# Side-chain chemistry of a minibinder against a DUF1330 protein

The target was a DUF1330 domain-containing protein from Pseudomonadota bacteria. Its binding site lay where a helical stretch met several strands and loops, and offered a mixture of nonpolar side chains, charges and exposed backbone.

Target sequence: MTTPAGKPAHAIVTMTITSPDSLAQYREKAADALSRHGGSVLQASATLDLLEGGPDLPTMAAVLSFPRREDALAWIEDPELAPVHALRRGSGHSTIVLL

Starting minibinder, 94 residues: MSRKERLERHYSRELKKLERRLRRLERMVAAARDLDAAERELYRVKLPLYGALLLIDLNSEIQDPEVFETGARLDRRLRRADRRFKEIRRRAEQ

Modelled complex:
């Protein structure tokens, strides 16, 4: 264990699903891909209430947690996960913002 | 109550809500009286169901077999309703 294990990093995810078949394939791989870099779901819902803004509400939203900011970057940039990320991108539109 | 128990209860409840909507969709497709309304209901069920299924898969703390079994059953029923809807829509457009 190194001393730089500061606070966990968090990412905000929204996703609007347009292809359930591509999503089904992503679902088979997504958890393992996330955990490969220490990521986990801190909170999430597929039933959302719009408190402000509009008109488009995404299909789901999540807060992801990673041990460090570098782990989130590694997750998104890992060449071995590129096919998994492609399945996610083929499933619809997503926005992932690292805090 | 543990985070695991809260998550399992939450998704069990969400899947029950989706099952009720799915039953309505199945009736609308079987009746085939208003295909535009059936299509709207199809997406009102499809999108949240697949969102919930993804989140269930991603949450390693969810381990209740009934949650997974219910999710899989709803997925199969939705796919069947979707296929039947598409057949009916295709015939109506010929």
């Amino acid at each position: 264990m190194t001393t730089p294990a500061g606070k966990p990093a968090h990412a905000i995810v929204t996703m609007t699903i347009t292809s359930p078949d591509s999503l089904a394939q992503y679902r088979e791989k997504a958890a393992d891909a996330l955990s490969r870099h220490g990521g986990s779901v801190l909170q999430a819902s597929a039933t959302l209430d719009l408190l402000e803004g509009g008109p488009d509400l995404p299909t789901m939203a999540a807060v992801l947690s990673f041990p460090r900011r570098e782990d989130a970057l590694a997750w998104i940039e890992d060449p071995e996960l590129a096919p998994v990320h492609a399945l996610r991108r083929g499933s619809g539109h997503s926005t992932i913002v690292l805090l | 109550m543990s985070r695991k128990e809260r998550l399992e209860r939450h998704y069990s409840r969400e899947l029950k809500k989706l099952e009720r909507r799915l039953r309505r969709l199945e009736r609308m497709v079987a009746a085939a009286r208003d295909l535009d309304a059936a299509e709207r209901e199809l997406y009102r069920v499809k999108l949240p169901l697949y969102g919930a299924l993804l989140l269930i898969d991603l949450n390693s703390e969810i381990q209740d077999p009934e949650v997974f079994e219910t999710g899989a059953r709803l997925d199969r029923r939705l796919r069947r309703a979707d296929r039947r809807f598409k057949e009916i829509r295709r015939r109506a457009e010929q």

The binder's second helix lay across the site, with Leu47, Tyr50, Leu54, Leu55 and Leu58 facing the target. Its first and third helices added polar contacts. All structures and binding outcomes here were computed rather than measured. Each trial edited the best binder so far, called the parent.

## Trial 1: Position 54

Leucine 54 to tyrosine, set against the parent, left the predicted advantage with the parent. Leu54, in the second helix, had rested against target Tyr26 and Arg27. Tyrosine also reached target Leu23 and Met60, while binder Arg79 lost its salt bridge to target Asp21. The cost of placing a hydroxyl in a largely nonpolar pocket may have outweighed the extra packing.

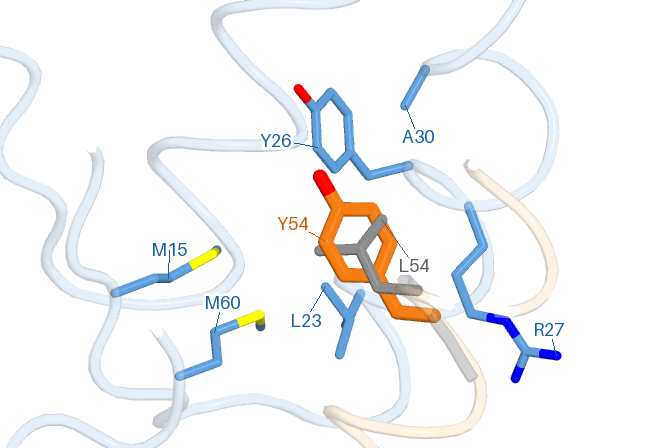
Leucine 54 to tyrosine, with the old side chain gray, the new one orange, and target residues including Leu23, Tyr26, Arg27 and Met60 blue. The close-ups each come from a single predicted structure, whose polar contacts are dashed; the text counts only contacts that most of the models share.

## Trial 2: Position 57

This variant changed aspartate 57 to phenylalanine, and the computed verdict was strongly destabilizing for binding. Asp57, in the second helix, had formed a salt bridge with target Arg27, which an uncharged ring cannot do. Losing that pairing was a plausible cause, but the variant could not be placed reliably on the target.

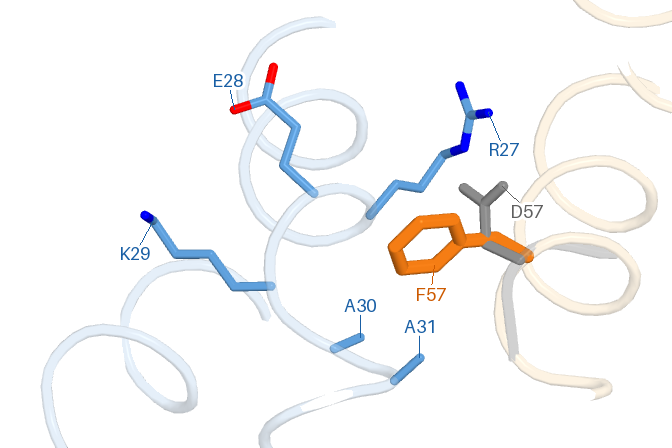
Aspartate 57 to phenylalanine, overlaid on the parent's pose beside target Arg27 through Ala31.

## Trial 3: Position 55

Predicted affinity for leucine 55 to glutamate was compromised. Leu55, in the second helix, had covered target Ala44, Ser45, Ala46 and Met60. Glutamate hydrogen-bonded to the Ala46 backbone but gave up the packing against Ala44 and Met60. Stripping water from a carboxylate is costly, and the new bond probably did not repay that cost.

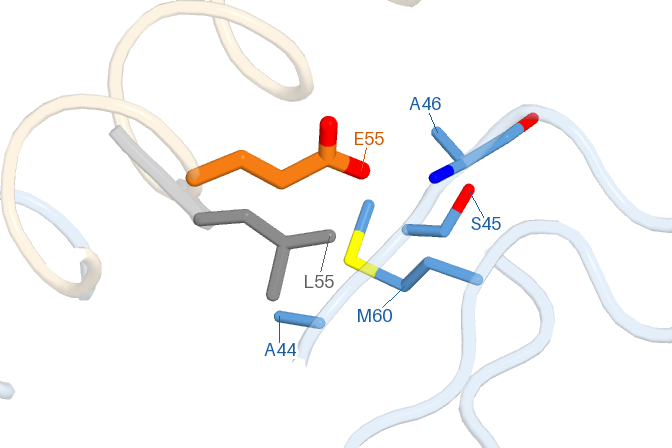
Leucine 55 to glutamate beside target Ala44, Ser45, Ala46 and Met60.

## Trial 4: Positions 11 and 54

With tyrosine 11 to arginine and leucine 54 to serine, the modelled interaction was severely undermined. Tyr11, in the first helix, had only grazed target Ala44, whereas Leu54 had leaned on target Tyr26 and Arg27. No dependable binding arrangement emerged. A small, polar serine may have left the pocket unfilled, although the two edits could not be judged separately.

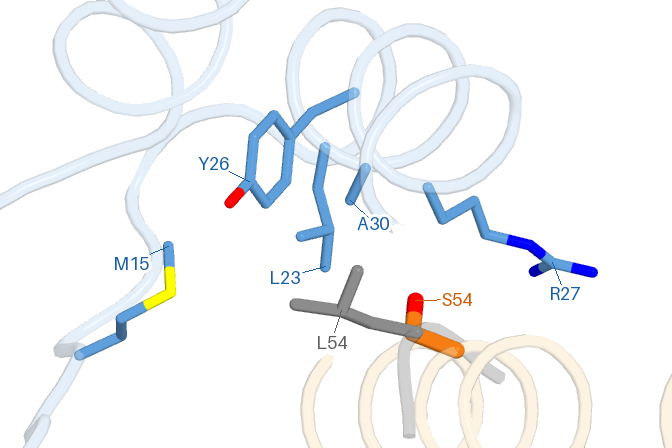
Leucine 54 to serine near target Leu23, Tyr26 and Arg27.

## Trial 5: Positions 14 and 54

When glutamate 14 to serine and leucine 54 to glutamine were together compared with the parent, the parent held a large predicted advantage. Glu14, in the first helix, had hydrogen-bonded to target Thr47. Serine shortened that side chain, while glutamine replaced a nonpolar contact with an amide. Either could have mattered, and the variant's placement was too uncertain to reveal new contacts.

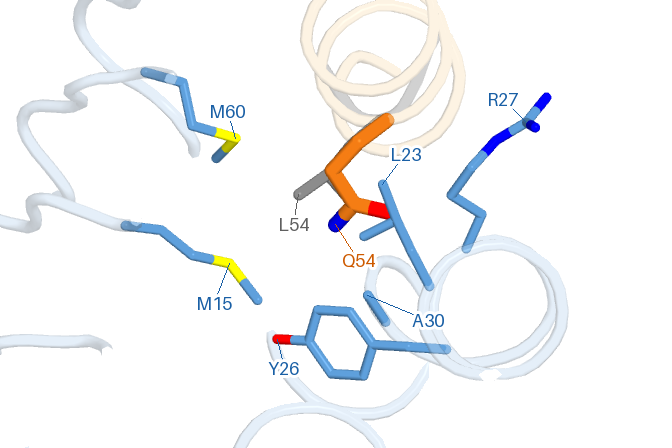
Leucine 54 to glutamine near target Leu23, Tyr26, Arg27 and Met60.

## Trial 6: Position 54

The edit was leucine 54 to phenylalanine, and the predicted verdict was strongly stabilizing for binding. The ring kept leucine's contacts with target Tyr26 and Arg27 and extended to Leu23, Ala30 and Met60. Binder His10 and Glu14 gained hydrogen bonds to the target backbone, but they had also done so with tyrosine at this position. Since the two aromatic residues differ only by a hydroxyl, the pocket appeared to favor a wholly nonpolar ring. This variant became the parent.

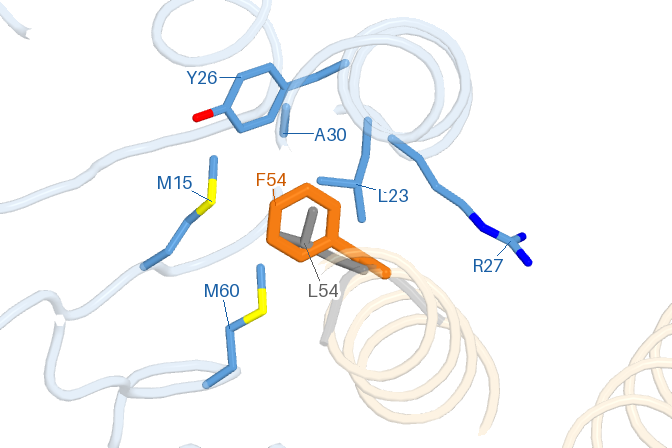
Leucine 54 to phenylalanine among target Met15, Leu23, Tyr26, Arg27, Ala30 and Met60.

## Trial 7: Positions 43 and 75

For tyrosine 43 to phenylalanine combined with aspartate 75 to glutamate, predicted affinity improved. Neither original residue had touched the target consistently. Phe43, in the second helix, now met target Pro20, a suitable nonpolar partner for a ring. Glu75, in the third helix, was one methylene longer than aspartate and formed a salt bridge with target Arg27.

The binder also shifted, pairing its Lys46 with target Asp21 and giving up some hydrogen bonds from its first helix. Neither edit could be credited alone, and both were carried forward with Phe54.

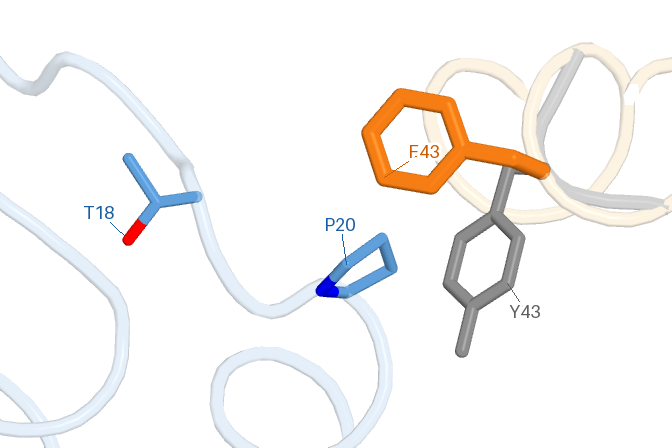
Tyrosine 43 to phenylalanine near target Thr18 and Pro20, with the old binder overlaid on the new pose.

## Trial 8: Position 47

Changing leucine 47 to serine undermined the predicted interaction. Leu47, in the second helix, had nestled against target Ile17 and Pro20, which serine only brushed. Nearby binder Phe43 also lost its contact with Pro20. This patch seemed to need more nonpolar bulk than serine supplied.

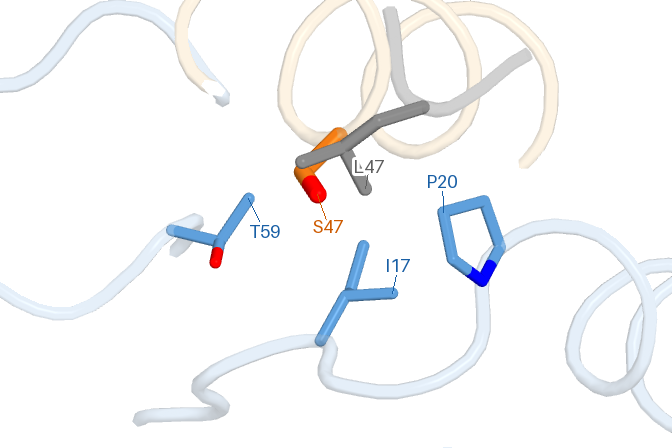
Leucine 47 to serine beside target Ile17, Pro20 and Thr59.

## Trial 9: Position 58

Leucine 58 to glutamate, weighed against the parent, was at a large predicted disadvantage. Leu58, at the end of the second helix, had contacted target Ala31 and Val41. Glutamate lay against target Ala30 and Val41, whose side chains could not compensate its charge. The binder shifted, and its Phe43 and Lys46 lost contact with target Pro20, suggesting that a local mismatch had disturbed the far end of the interface.

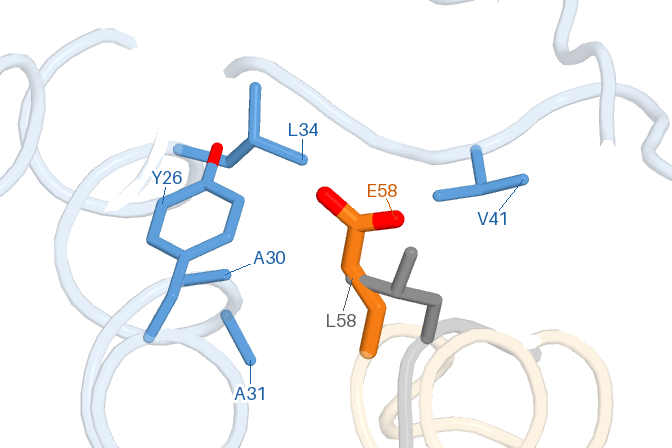
Leucine 58 to glutamate near target Ala30, Ala31, Leu34 and Val41.

## Trial 10: Position 59

This variant carried asparagine 59 to phenylalanine, which was computed to be strongly destabilizing for binding. Asn59, in the loop after the second helix, had skimmed target Val41 and Ala44, and the ring packed against both. However, binder Phe43 and Leu47 came away from target Pro20, and binder Lys46 lost its salt bridge to target Asp21. Accommodating the ring may have cost more elsewhere than it gained locally.

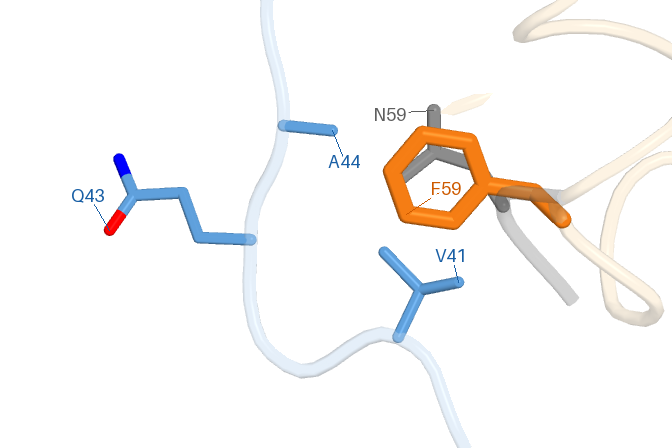
Asparagine 59 to phenylalanine beside target Val41, Gln43 and Ala44.

## Trial 11: Position 53

Expected affinity for leucine 53 to valine was severely compromised. Both side chains touched target Arg27 from the second helix. Binder Phe54 lost contact with target Met15, and binder Arg3 lost a hydrogen bond, but these changes did not explain so large an effect. Valine's branching close to the backbone suits helices poorly and may have contributed.

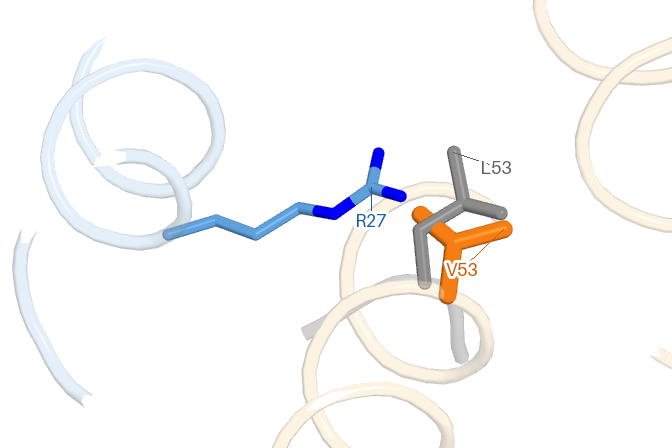
Leucine 53 to valine beside target Arg27.

## Trial 12: Positions 57 and 58

Together, aspartate 57 to asparagine and leucine 58 to tyrosine greatly weakened the modelled interaction. Asn57 still touched target Arg27 but formed no salt bridge. Tyr58 kept leucine's contacts with target Ala31 and Val41 and added Ala30, Leu34 and Leu64. The lost charge, an oversized ring with a polar tip, or both could have outweighed that broader contact.

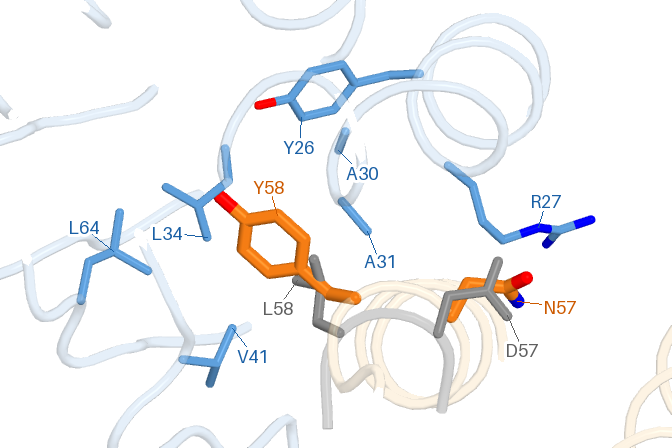
Leucine 58 to tyrosine and aspartate 57 to asparagine near target Arg27, Ala31, Leu34, Val41 and Leu64.

## Trial 13: Position 3

Arginine 3 to serine versus the parent was a predicted tie. Arg3, in the first helix, had hydrogen-bonded to the backbone of target Leu42, while serine made no lasting contact. That bond appeared dispensable, perhaps because water could replace it. The parent was retained.

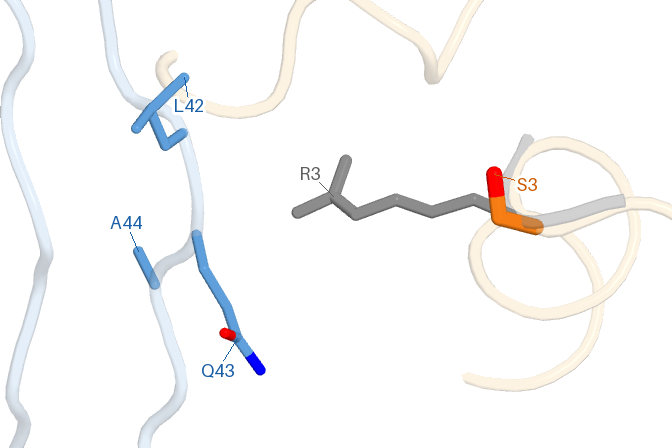
Arginine 3 to serine near target Leu42, Gln43 and Ala44.

## Trial 14: Position 55

The edit was leucine 55 to alanine, and the computed verdict was roughly neutral for binding. Leucine had covered target Ala44, Ser45 and Ala46, whereas alanine only just reached Ala46 and Met60. New contacts elsewhere, including binder Leu47 with target Thr59, may have compensated. Alongside glutamate's result in an earlier parent, this suggested that the position tolerated lost bulk better than added negative charge. Leu55 was kept.

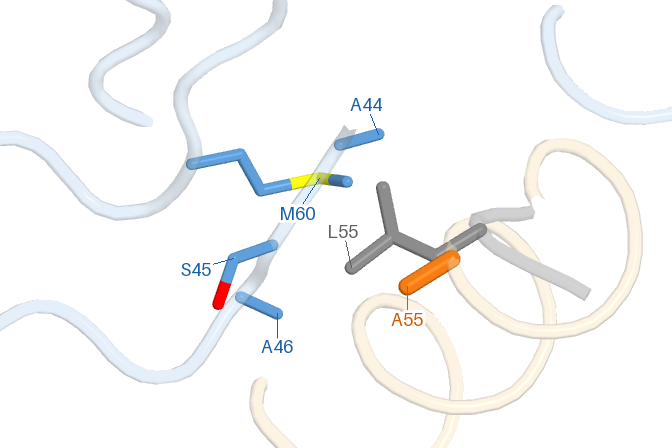
Leucine 55 to alanine beside target Ala44, Ser45, Ala46 and Met60.

## Trial 15: Position 54

Predicted affinity for phenylalanine 54 to glutamate fell sharply. Glutamate still touched target Leu23, Tyr26, Arg27 and Met60, but lost Met15 and made no salt bridge with Arg27. Binder Phe43 and Lys46 also parted from target Pro20. A charge in this largely nonpolar pocket was the likely problem, even though its neighbors were mostly unchanged.

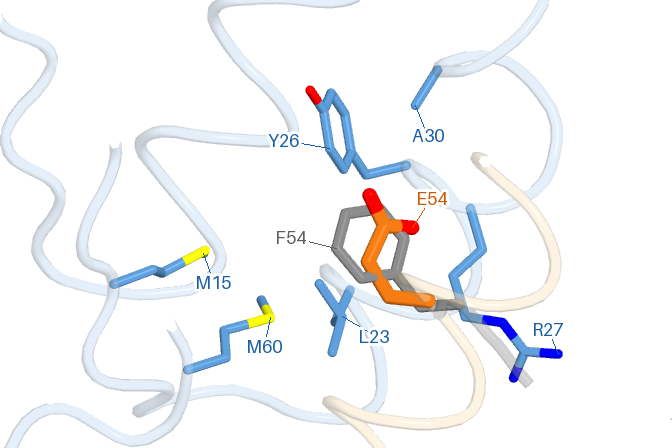
Phenylalanine 54 to glutamate among target Met15, Leu23, Tyr26, Arg27 and Met60.

## Trial 16: Position 51

Changing glycine 51 to leucine reinforced the predicted interaction. Lacking a side chain, Gly51 in the second helix had scarcely reached target Leu23 and Met60. Leucine packed against both, as well as target Ala46 and Thr59, and binder Leu55 and Leu58 gained contacts with target Met60 and Ala44, respectively. Leucine probably filled a gap and may also have steadied the helix. The edit was kept.

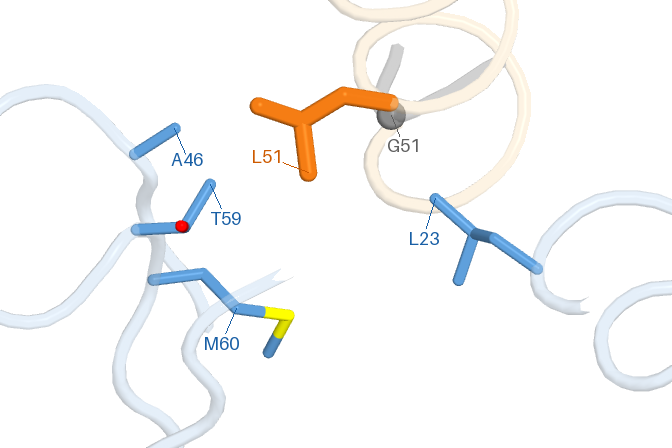
Glycine 51 to leucine among target Leu23, Ala46, Thr59 and Met60.

## The final design

The best design came from trial 16 and was predicted to bind far better than the start, with a confidently modelled interface. It combined tyrosine 43 to phenylalanine, glycine 51 to leucine, leucine 54 to phenylalanine and aspartate 75 to glutamate.

Final sequence: MSRKERLERHYSRELKKLERRLRRLERMVAAARDLDAAERELFRVKLPLYLALFLIDLNSEIQDPEVFETGARLERRLRRADRRFKEIRRRAEQ

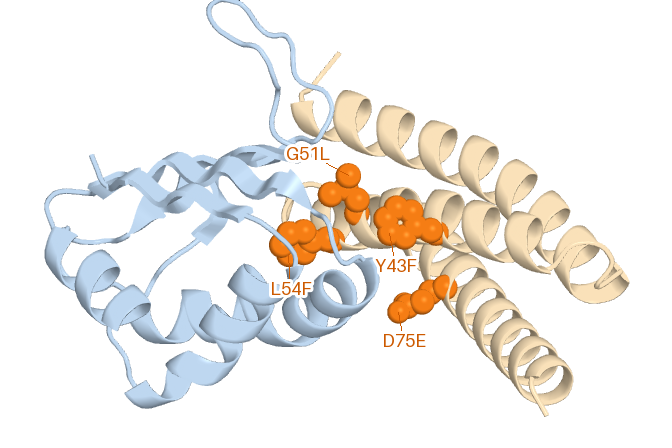
The final complex, with the target pale blue, the binder pale orange and side chains that differ from the start as orange spheres.

## What this target wanted from a binder

The predictions favored a well-filled nonpolar face on the binder's second helix. At its center, Phe54 occupied the pocket formed by target Leu23, Tyr26, Arg27 and Met60, and Leu51 filled the adjoining space. On either side, leucine was favored at position 47, against target Ile17 and Pro20, and at position 58, against target Val41.

Around that core, the favored designs matched the target's charges: binder Asp57 and Glu75 paired with target Arg27, and binder Lys46 with target Asp21. Glu75 and Phe43 were supported only as a pair, and Lys46 was never varied. Binder positions 3 and 55 tolerated smaller residues.

The predictions argued against glutamate at binder positions 54, 55 and 58, tyrosine at 54, serine at 47, valine at 53, a bulky ring at 59, and probably any loss of charge at 57. Added contact tended to be favored when its chemistry matched the target surface and the rest of the helix stayed seated.